# Side-chain swaps in a minibinder against a Bacteroidota response regulator

The site on this DNA-binding response regulator, from an unclassified Bacteroidota, poses a mixed chemical problem. Aliphatic and aromatic side chains lie beside acids, lysines and exposed backbone groups, so a binder has to cover greasy surface while finding partners for the polar atoms it buries. The binder is a helical miniprotein of 90 residues.

Target sequence: MSKTKVYIVDDHQIVIDGLETYFFGNEEFELVGFANSSKKLFEDLGELKIDVLILDINLPNLSGIQIARIVKQKYNSIKTVFLSANIDENSLSDSIEAGGMGYFTKDIDEEDFFIGLNKIKKNESYYSKGIHNTLFGAYSNKTNKNEFVSDVLSQREVEVIKLFADGLSFKEIADELCISTRTVESHKKNILVKLDLKNTIELVKYAILNGISDL

Starting binder sequence: SRAERRARIRRRKREFRSLFRRAVIALLLTGPSDELYAQFSDDEIDFFYFDNDDLSPEEEARQDRLINRASALFKRVMKELEEQARREQQ

Backbone model:
């Protein structure tokens, strides 16, 4: 059984060194290489098998976004994840446009790092926990309805909407919460009515926007 | 085998739910067109949250068409976002 092969590009060695320590003793993932520049990455891509590429966005000559576009074109089996010191709206948008599957902050801890890599391995997206506050904090403050989610929805309803927006099926949610699938369906219907939302797309948007379901 | 077919159906439903979630995230970040709303009814989306994996060949073909439609739509949204980013950098 071979480990998932990870490669990191960041022009600051201290970032690479910090993340490298997470791999010691890990049985699922191995760091097969790193680079401080795109030049070394492209040289190594000719010689190494890489499953996941972690790219710093702010590289001096060729940005991580530009590198991801090149890699997607030439090495379409490689899954890309972006790494940044700061999360901002433009960088996140650009990462999605470049086909990135995730967005890590440089201060990500070991637990979240491997939660994210496991999601990427399964063709799921992962975004660091701080992203909601950075991107949607102004929305929260401006509309500040703390008066809001917890006041409108019951605790059980919040649990249902979270799992639904995380992509669990009705049966998976029912099993998780120890209730019937019909009860889960009823909760979804009631949540839509309570929030005055028209459809499932708006429900999932609401859950993500309000931090009930993480990015 | 029947067990393998049922497992494939469940896996394809999970793939849709993941793709759908990614499409919603893209909507939130960029404000793209209403195309996702126009492509799917609530019943069509809910179908992928139900765990029925005993589908007729016609139902399975319908599942595949919906997944392909979602994939095609997501690709178009991502392409439009890329074009917008290029225009804004000029």
């Amino acid at each position: 059984m071979s480990k998932t092969k990870v490669y990191i590009v960041d022009d600051h060695q201290i970032v690479i060194d910090g993340l490298e320590t997470y791999f010691f003793g890990n049985e699922e993932f191995e760091l097969v290489g790193f680079a401080n520049s795109s030049k070394k990455l492209f040289e190594d891509l000719g010689e190494l098998k890489i499953d996941v590429l972690i790219l710093d966005i702010n590289l001096p000559n060729l940005s991580g976004i530009q590198i991801a576009r090149i890699v997607k074109q030439k090495y379409n089996s490689i899954k890309t994840v972006f790494l940044s010191a700061n999360i901002d709206e433009n960088s996140l948008s650009d990462s999605i446009e470049a086909g990135g599957m995730g967005y890590f902050t440089k201060d990500i801890d070991e637990e979240d790092f491997f939660i994210g890599l496991n999601k990427i391995k399964k063709n799921e997206s992962y975004y660091s926990k701080g992203i909601h506050n950075t991107l949607f904090g102004a929305y929260s403050n401006k509309t500040n309805k703390n008066e809001f989610v917890s006041d409108v929805l019951s605790q059980r309803e919040v649990e249902v909407i979270k799992l639904f927006a995380d992509g669990l099926s009705f049966k998976e949610i029912a099993d998780e919460l120890c209730i019937s699938t019909r009860t889960v369906e009823s909760h979804k219907k009631n949540i839509l009515v309570k929030l005055d939302l028209k459809n499932t797309i708006e429900l999932v948007k609401y859950a993500i926007l309000n931090g009930i379901s993480d990015l | 085998s029947r067990a393998e077919r049922r497992a494939r159906i469940r896996r394809r439903k999970r793939e849709f739910r993941s793709l759908f979630r990614r499409a919603v995230i893209a909507l939130l970040l960029t404000g793209p067109s209403d195309e996702l709303y126009a492509q799917f009814s609530d019943d069509e989306i809910d179908f992928f949250y139900f765990d029925n994996d005993d589908l007729s060949p016609e139902e399975e073909a319908r599942q595949d068409r919906l997944i392909n439609r979602a994939s095609a739509l997501f690709k178009r949204v991502m392409k439009e976002l890329e074009e917008q980013a290029r225009r804004e950098q000029q």

All structures and effects on binding here are a prediction model's best guesses, and none has been measured. Each mutant is built on the working design, the best one so far, and compared with it. Swaps always refer to binder residues.

## The contact faces of helices 1 and 3

It seems from the prediction that R17F, D42Y and M78Y, placed together in the starting design, are highly unfavorable to binding. The binder's Arg17 lies along the target's Gly167, Leu168 and Ser169, hydrogen-bonds to the Gly167 backbone and forms a salt bridge with Glu172. Binder Asp42 hydrogen-bonds to target Thr200, and binder Met78 rests on target Ile96 and Glu97. Aromatic rings are unlikely to reproduce those polar bonds, but the mutant has no reliable placement from which to assign blame.

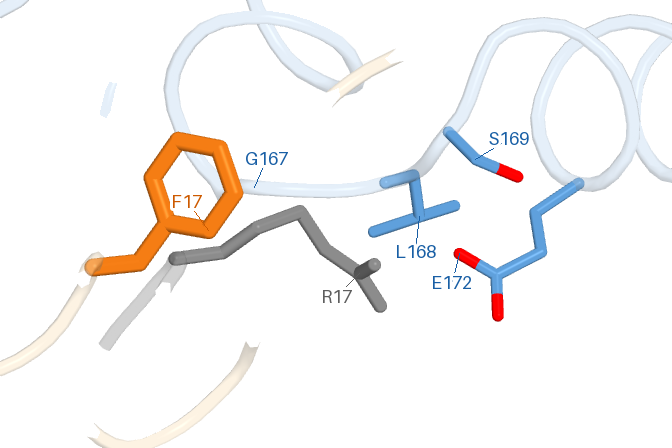
R17F beside target Gly167, Leu168, Ser169 and Glu172, with the old side chain gray, the new one orange and target residues blue. Throughout, dashed lines are the polar contacts of just the one model drawn; only those that persist from model to model count as bonds in the text.

After I25G and Y49F, the binder is expected to show a large loss in affinity. Its Ile25 covers target Leu215, while its Tyr49 sits against target Phe164, Leu168 and Phe170, with hydrogen bonds to the backbones of Phe164 and Phe170. The swaps remove a hydrophobic side chain and a ring hydroxyl. Either could matter, and the model cannot settle on a bound arrangement.

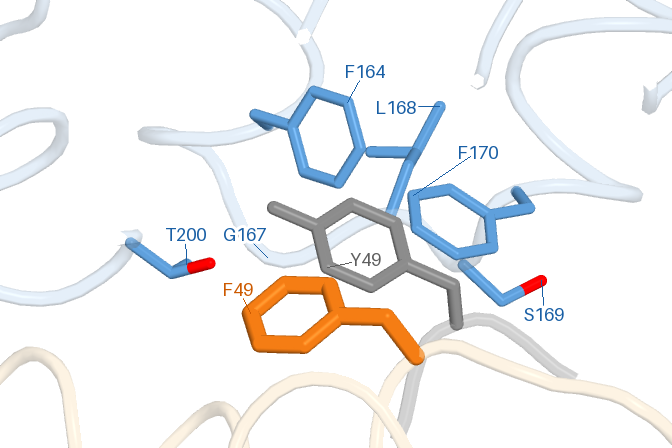
Y49F among target Phe164, Gly167, Leu168, Ser169, Phe170 and Thr200.

If S18A, I45T and F50Y are tested together, they should come out behind the working design. Binder position 18 only grazes the target. Binder Thr45 trades isoleucine's packing on target Thr200 for a backbone hydrogen bond and contact with Asn199, and binder Tyr50 adds a hydrogen bond to target Glu185. Elsewhere, binder Arg21 loses its salt bridge to target Asp166, and binder Leu36 leaves target Ile201. The new hydrogen bonds apparently do not offset the losses.

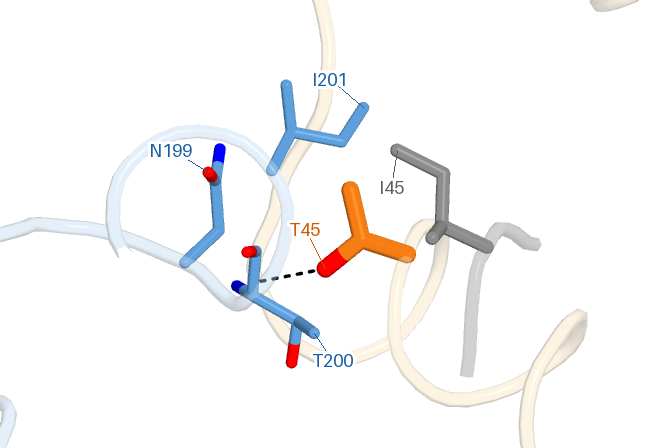
I45T next to target Asn199, Thr200 and Ile201.

The combination of L29E, Y37Q and D46M is evaluated for its effect on binding, and the computed call is favorable. Binder Asp46 forms a salt bridge with target Lys188, whereas Met46 lies against that lysine, Phe170 and Thr200. A flexible nonpolar chain plausibly suits an aromatic ring and the hydrocarbon stem of a lysine. Binder Gln37 keeps tyrosine's contact with target Ile201 but drops Asn199 and Glu202. The binder also shifts: position 29 leaves target Leu92 and Ile96 and only brushes Phe42, Ile70 and Lys74, while binder Met78 comes away from target Ile96 and Glu97. No swap can be credited alone, and all three enter the working design.

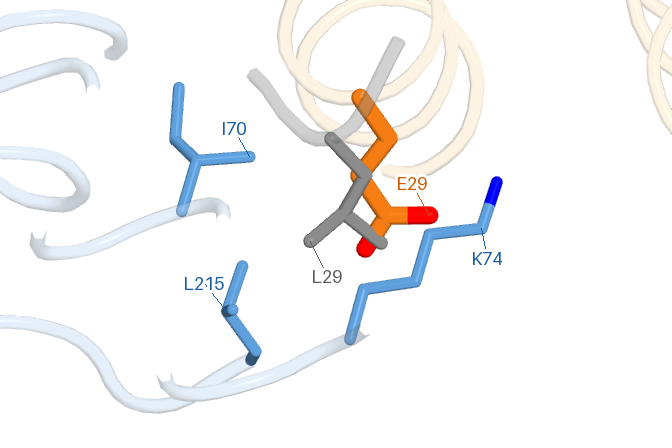
L29E near target Ile70, Lys74 and Leu215, with the old binder laid onto the new pose.

## The end of helix 1 and the following loop

Next to the new working design, the mutant with G31A and L81Y is predicted to bind far worse. Binder Gly31 has no steady partner, and binder Leu81 only skims target Lys74, so the contacts do not explain why the model loses a dependable complex. The loop may need backbone angles that glycine adopts most easily.

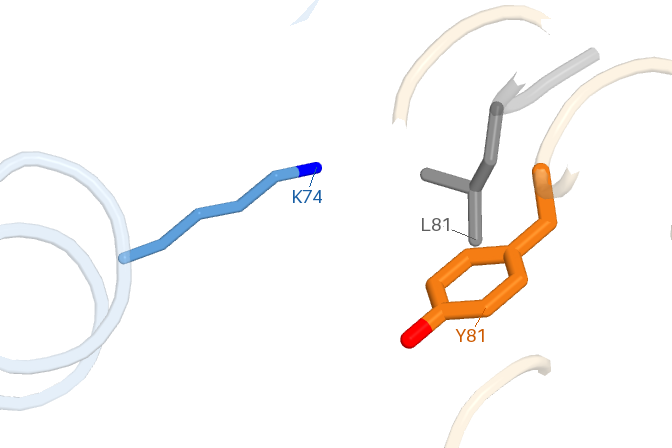
L81Y near target Lys74, with the mutant laid onto the earlier design's pose.

It seems that V24I, G31L and Q84E together are strongly unfavorable to predicted binding. Binder Val24 fits against target Val204 and Lys205, where an extra carbon might crowd the interface. Binder Gln84 hardly reaches target Gly46 and Tyr75. The loop glycine is replaced as well, and with no trustworthy structure these effects cannot be separated.

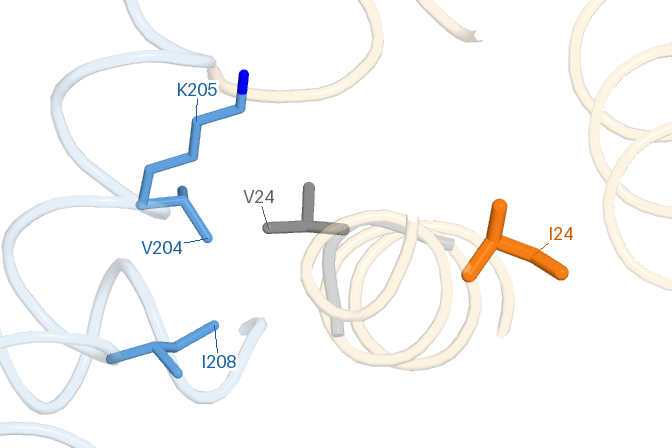
V24I facing target Val204, Lys205 and Ile208, with the mutant laid onto the earlier design's pose.

After L28I, G31A and L81S, the modelled binder shows a steep loss in affinity and no well-defined position on the target. Binder Leu28 rests on target Lys205 and Leu209, and isoleucine would bring its branch closer to the backbone. Binder position 81 is peripheral. Replacement of Gly31 is common to this mutant and the previous two, which suggests, without proving, that the loop depends on it.

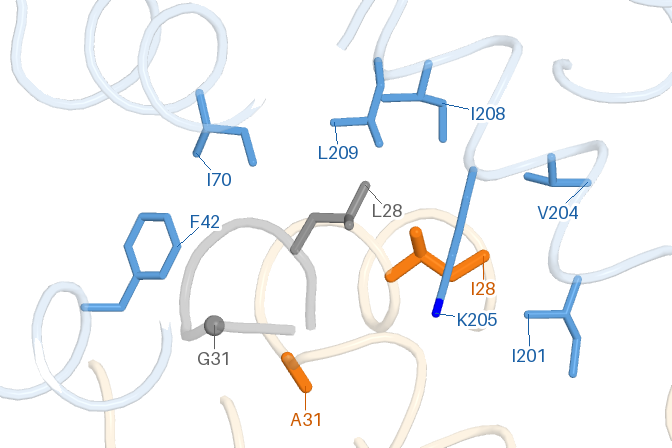
L28I and G31A with target Phe42, Ile70, Ile201, Val204, Lys205, Ile208 and Leu209, the mutant laid onto the earlier design's pose.

## The target's Gly167 turn and Lys205 helix

If R17A, F50A and E88D are tested together, they should fall far behind the working design, and the predicted docking is uncertain. Alanine at binder position 17 can reach neither the target's Gly167 backbone nor Glu172. At position 50 it removes the ring that lies on target Phe170 and Glu185. Binder Glu88 bonds to target Gly46 through backbone atoms that aspartate retains, so the two truncations are the likelier causes.

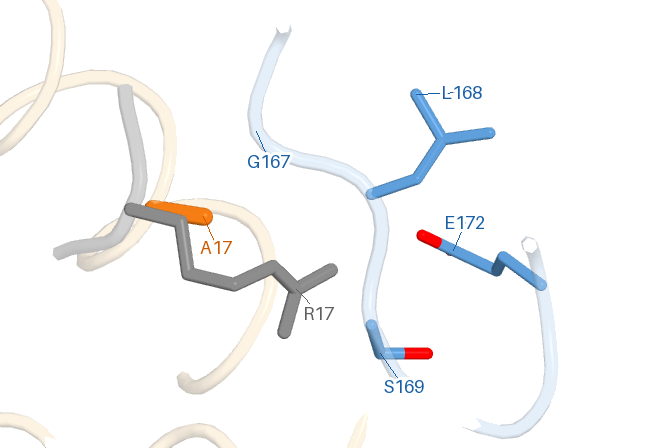
R17A by target Gly167, Leu168, Ser169 and Glu172, with the mutant laid onto the earlier design's pose.

The set of R14H, R17L and Q37W receives a strongly unfavorable call for predicted binding. Both binder arginines form salt bridges with target Glu172. In the shifted complex, binder His14 has no lasting contact and Leu17 touches only target Gly167. Binder Trp37 meets target Ile201, just as glutamine does. The acid is left without either arginine, a plausible reason for the decline.

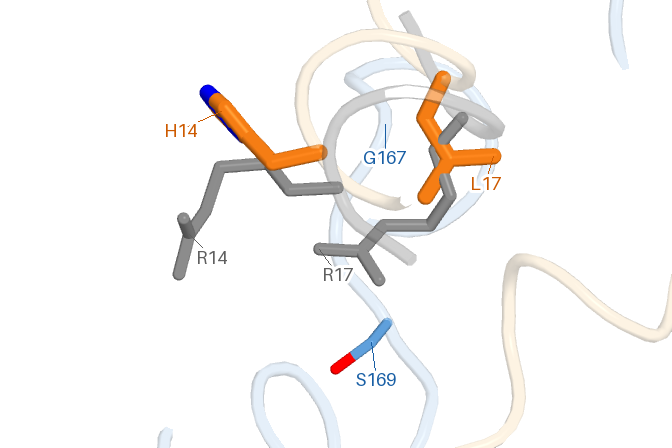
R17L and R14H near target Gly167 and Ser169, with the old binder laid onto the new pose.

Next to the working design, the mutant with L28S and P32A is predicted to bind about equally well. Binder Ser28 gives up leucine's packing on target Leu209 and scarcely touches Lys205, while position 32 stays clear of the target. The binder moves, its Ser33 gains a hydrogen bond to target Lys205, and its Tyr49 loses target Leu168. These changes may roughly cancel, and the swaps are not carried forward.

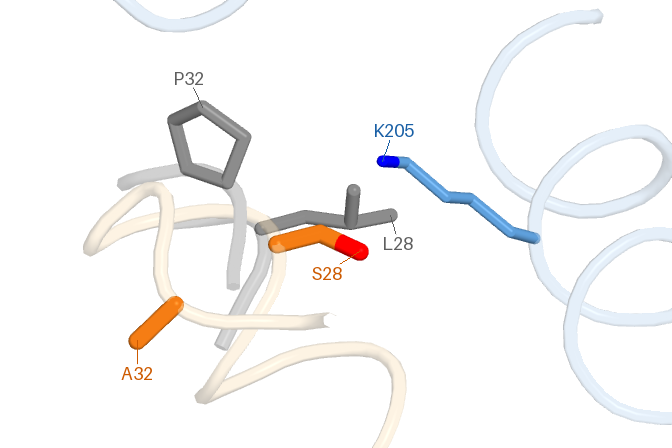
L28S and P32A near target Lys205, with the old binder laid onto the new pose.

It seems that R17Y, P32G and M46R, placed in the working design, are very unfavorable to modelled binding, with no convincing complex. Tyrosine at binder position 17 can donate a hydrogen bond but has no positive charge for target Glu172. Arginine at position 46 would put a positive charge beside target Lys188, where methionine packs. Glycine at position 32 may loosen the loop, though the proline itself has no steady contact.

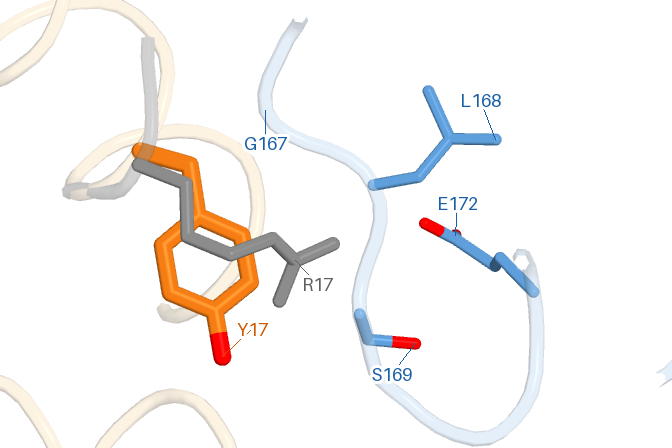
R17Y alongside target Gly167, Leu168, Ser169 and Glu172, with the mutant laid onto the earlier design's pose.

After E15Q and I25G, the binder is expected to lose affinity. Position 15 makes no regular contact in either form. Binder Ile25 packs against target Ile208 and Leu215, which glycine can hardly reach. The likely costs are an uncovered hydrophobic patch and a less stable helix 1, consistent with the earlier mutant that carries I25G.

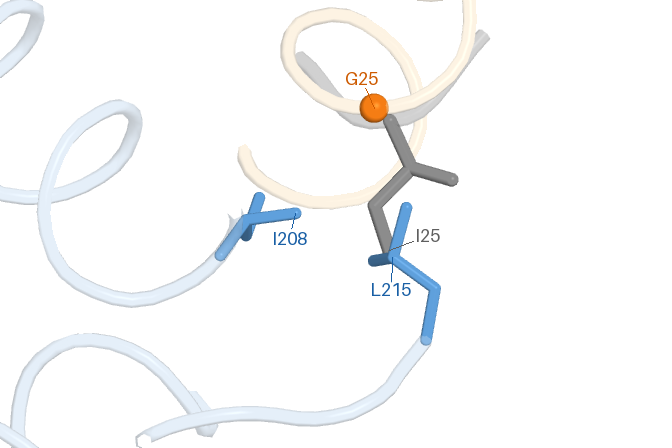
I25G opposite target Ile208 and Leu215.

If R17K and Q37M are tested together, they should come out far behind the working design, and the model finds no secure binding mode. Methionine at binder position 37 looks chemically compatible with target Ile201, so suspicion falls on position 17. Lysine keeps the charge but lacks arginine's longer reach and flat, branched tip, which may be needed to engage target Gly167 and Glu172 at once.

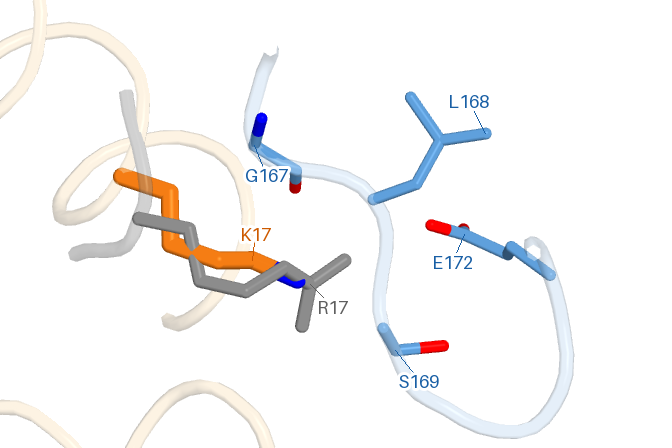
R17K near target Gly167, Leu168, Ser169 and Glu172, with the mutant laid onto the earlier design's pose.

## Helix 4, the loops and the rim of the site

The combination of R14Q, F50L and Q84W draws an unfavorable call for computed binding. Binder Gln14 loses the salt bridge to target Glu172, and binder Leu50 keeps target Phe170 but not Glu185. As the complex shifts, binder Trp84 settles on target Ala138 and binder Met46 gains target Phe164. This added packing apparently does not repay the lost charge pair and aromatic ring.

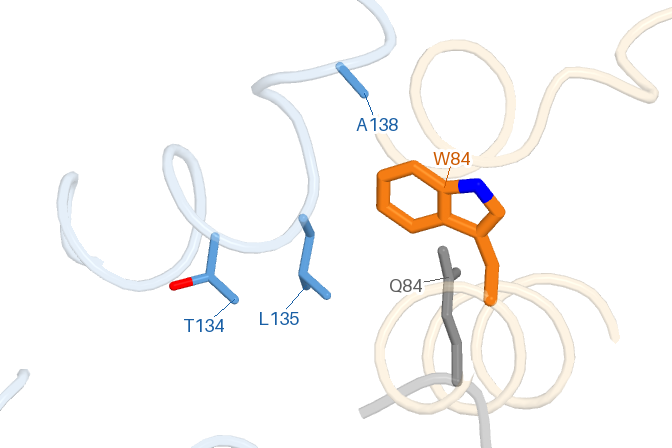
Q84W by target Thr134, Leu135 and Ala138, with the old binder laid onto the new pose.

Next to the working design, the mutant with L28A, P32L and R87Y is predicted to bind worse. Binder Ala28 keeps only a glancing contact with target Leu209, Leu32 finds no steady partner, and Tyr87 loses arginine's contact with target Glu47. The binder shifts, and its Ser33 again bonds to target Lys205. Because the L28S mutant holds level, shortening Leu28 is not a sufficient explanation, and the other swaps may contribute.

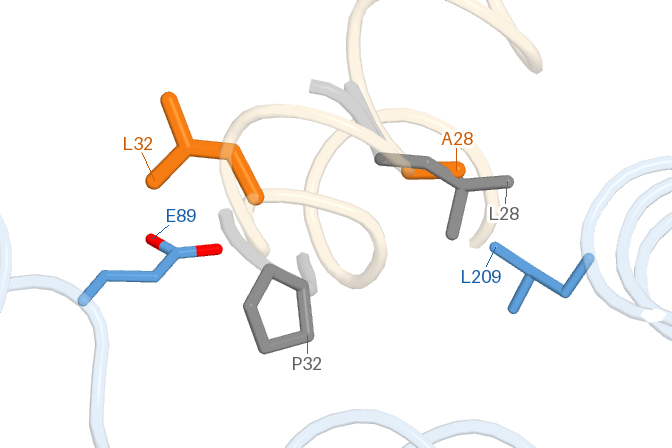
L28A and P32L with target Glu89 and Leu209, the old binder laid onto the new pose.

It seems from the model that R14A, R17D and V24A together are severely unfavorable to binding. Both binder salt bridges to target Glu172 become impossible, and Asp17 would bring a like charge toward it. Binder Ala24 also offers less surface to target Val204 and Lys205. These explanations rest on the old contacts, since the mutant cannot be placed reliably.

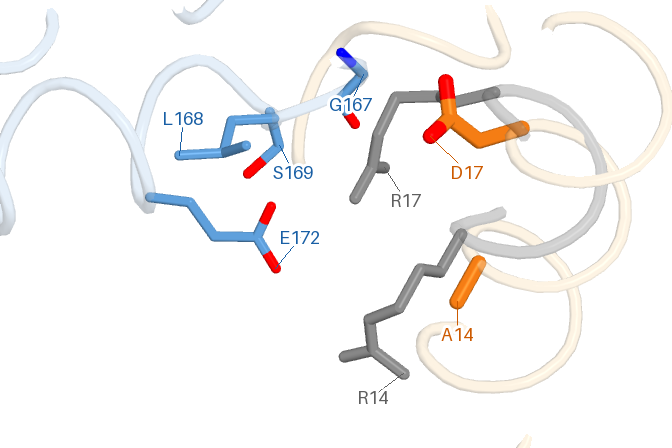
R17D and R14A facing target Gly167, Leu168, Ser169 and Glu172, with the mutant laid onto the earlier design's pose.

After L36H, Y49H and F50G, the binder shows a large predicted loss in affinity, and its position is unresolved. In the working design, binder Leu36 covers target Ile201, Tyr49 covers Phe164 and Leu168, and Phe50 covers Phe170 and Glu185. Two polar histidines and a glycine probably leave this largely hydrophobic surface poorly matched.

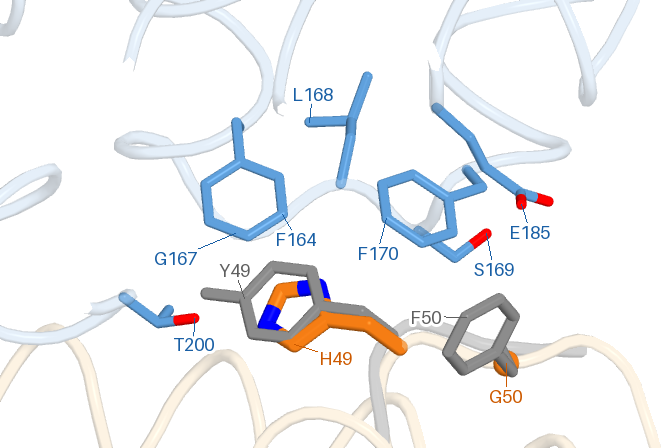
Y49H and F50G among target Phe164, Gly167, Leu168, Ser169, Phe170, Glu185 and Thr200, with the mutant laid onto the earlier design's pose.

If E29D and Q84K are tested together, they should come out ahead of the working design in predicted binding. Binder Glu29 only brushes target Phe42, Ile70 and Lys74, and binder Gln84 only brushes target Gly46 and Tyr75. Neither replacement has a steady contact. Binder Met46 gains packing on target Phe164, but so it does in the weaker mutant with R14Q, F50L and Q84W, so the contacts do not fully explain the gain. Both swaps are kept.

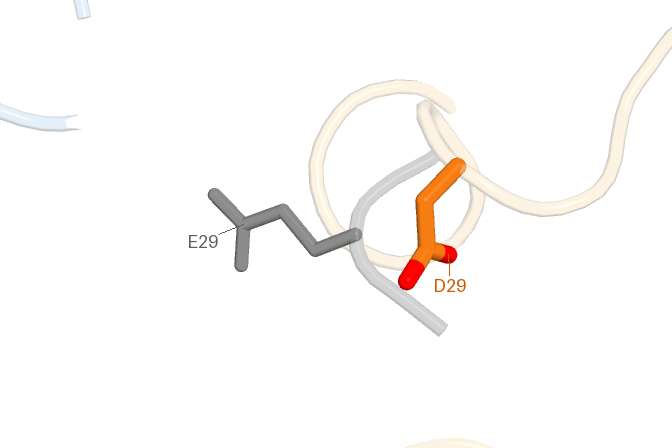
E29D, with the old binder laid onto the new pose and no target residue close enough to be drawn.

## The resulting interface

This last mutant is the best design overall, differing from the start by L29D, Y37Q, D46M and Q84K. It is predicted to bind far better than the starting design, and its interface is modelled with confidence.

Final binder sequence: SRAERRARIRRRKREFRSLFRRAVIALLDTGPSDELQAQFSDDEIMFFYFDNDDLSPEEEARQDRLINRASALFKRVMKELEEKARREQQ

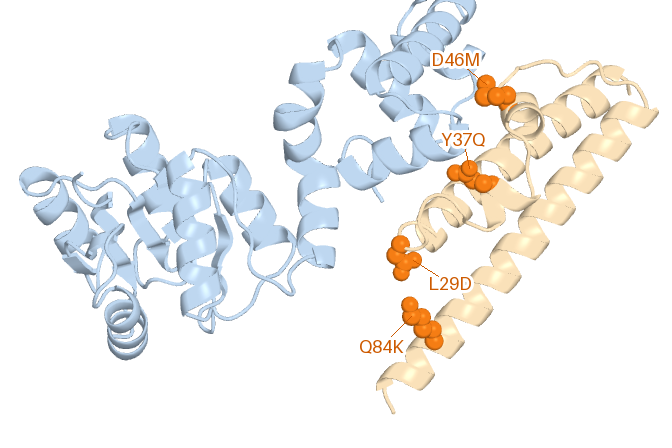
The whole final complex, with the target pale blue, the binder pale orange and side chains that differ from the start as orange spheres.

## What the target wants from a binder

The predictions favor a hydrophobic center bordered by specific polar bonds. Binder Phe20, Val24, Ile25 and Ile45 supply nonpolar cover for target Thr200, Ile201, Val204, Ile208 and Leu215. Binder Tyr49 and Phe50 set aromatic rings against target Phe164, Leu168 and Phe170, and the flexible, uncharged Met46 spans target Phe164, Phe170, Lys188 and Thr200.

At the border, the predictions favor arginine at binder position 17, bridging the target's Gly167 backbone and Glu172. Every mutant that replaces it fares far worse, even with lysine, although each carries other swaps too. The best design also keeps Arg14, which can pair with target Glu172, and Arg21, which binds target Asp166 and nearby backbone. Its Asp34 pairs with target Lys205, Asp42 bonds to Thr200, and Asp51 bonds to Ser169 and Lys171.

The changes to avoid, on this computed evidence, are removing Arg14 or Arg17, stripping the side chain from position 25, altering the rings at 49 and 50, and replacing Gly31. A charge at position 46 also looks less suitable than methionine. Position 28 can accept serine in at least one setting, and positions 29 and 84 can be polar and need not touch the target.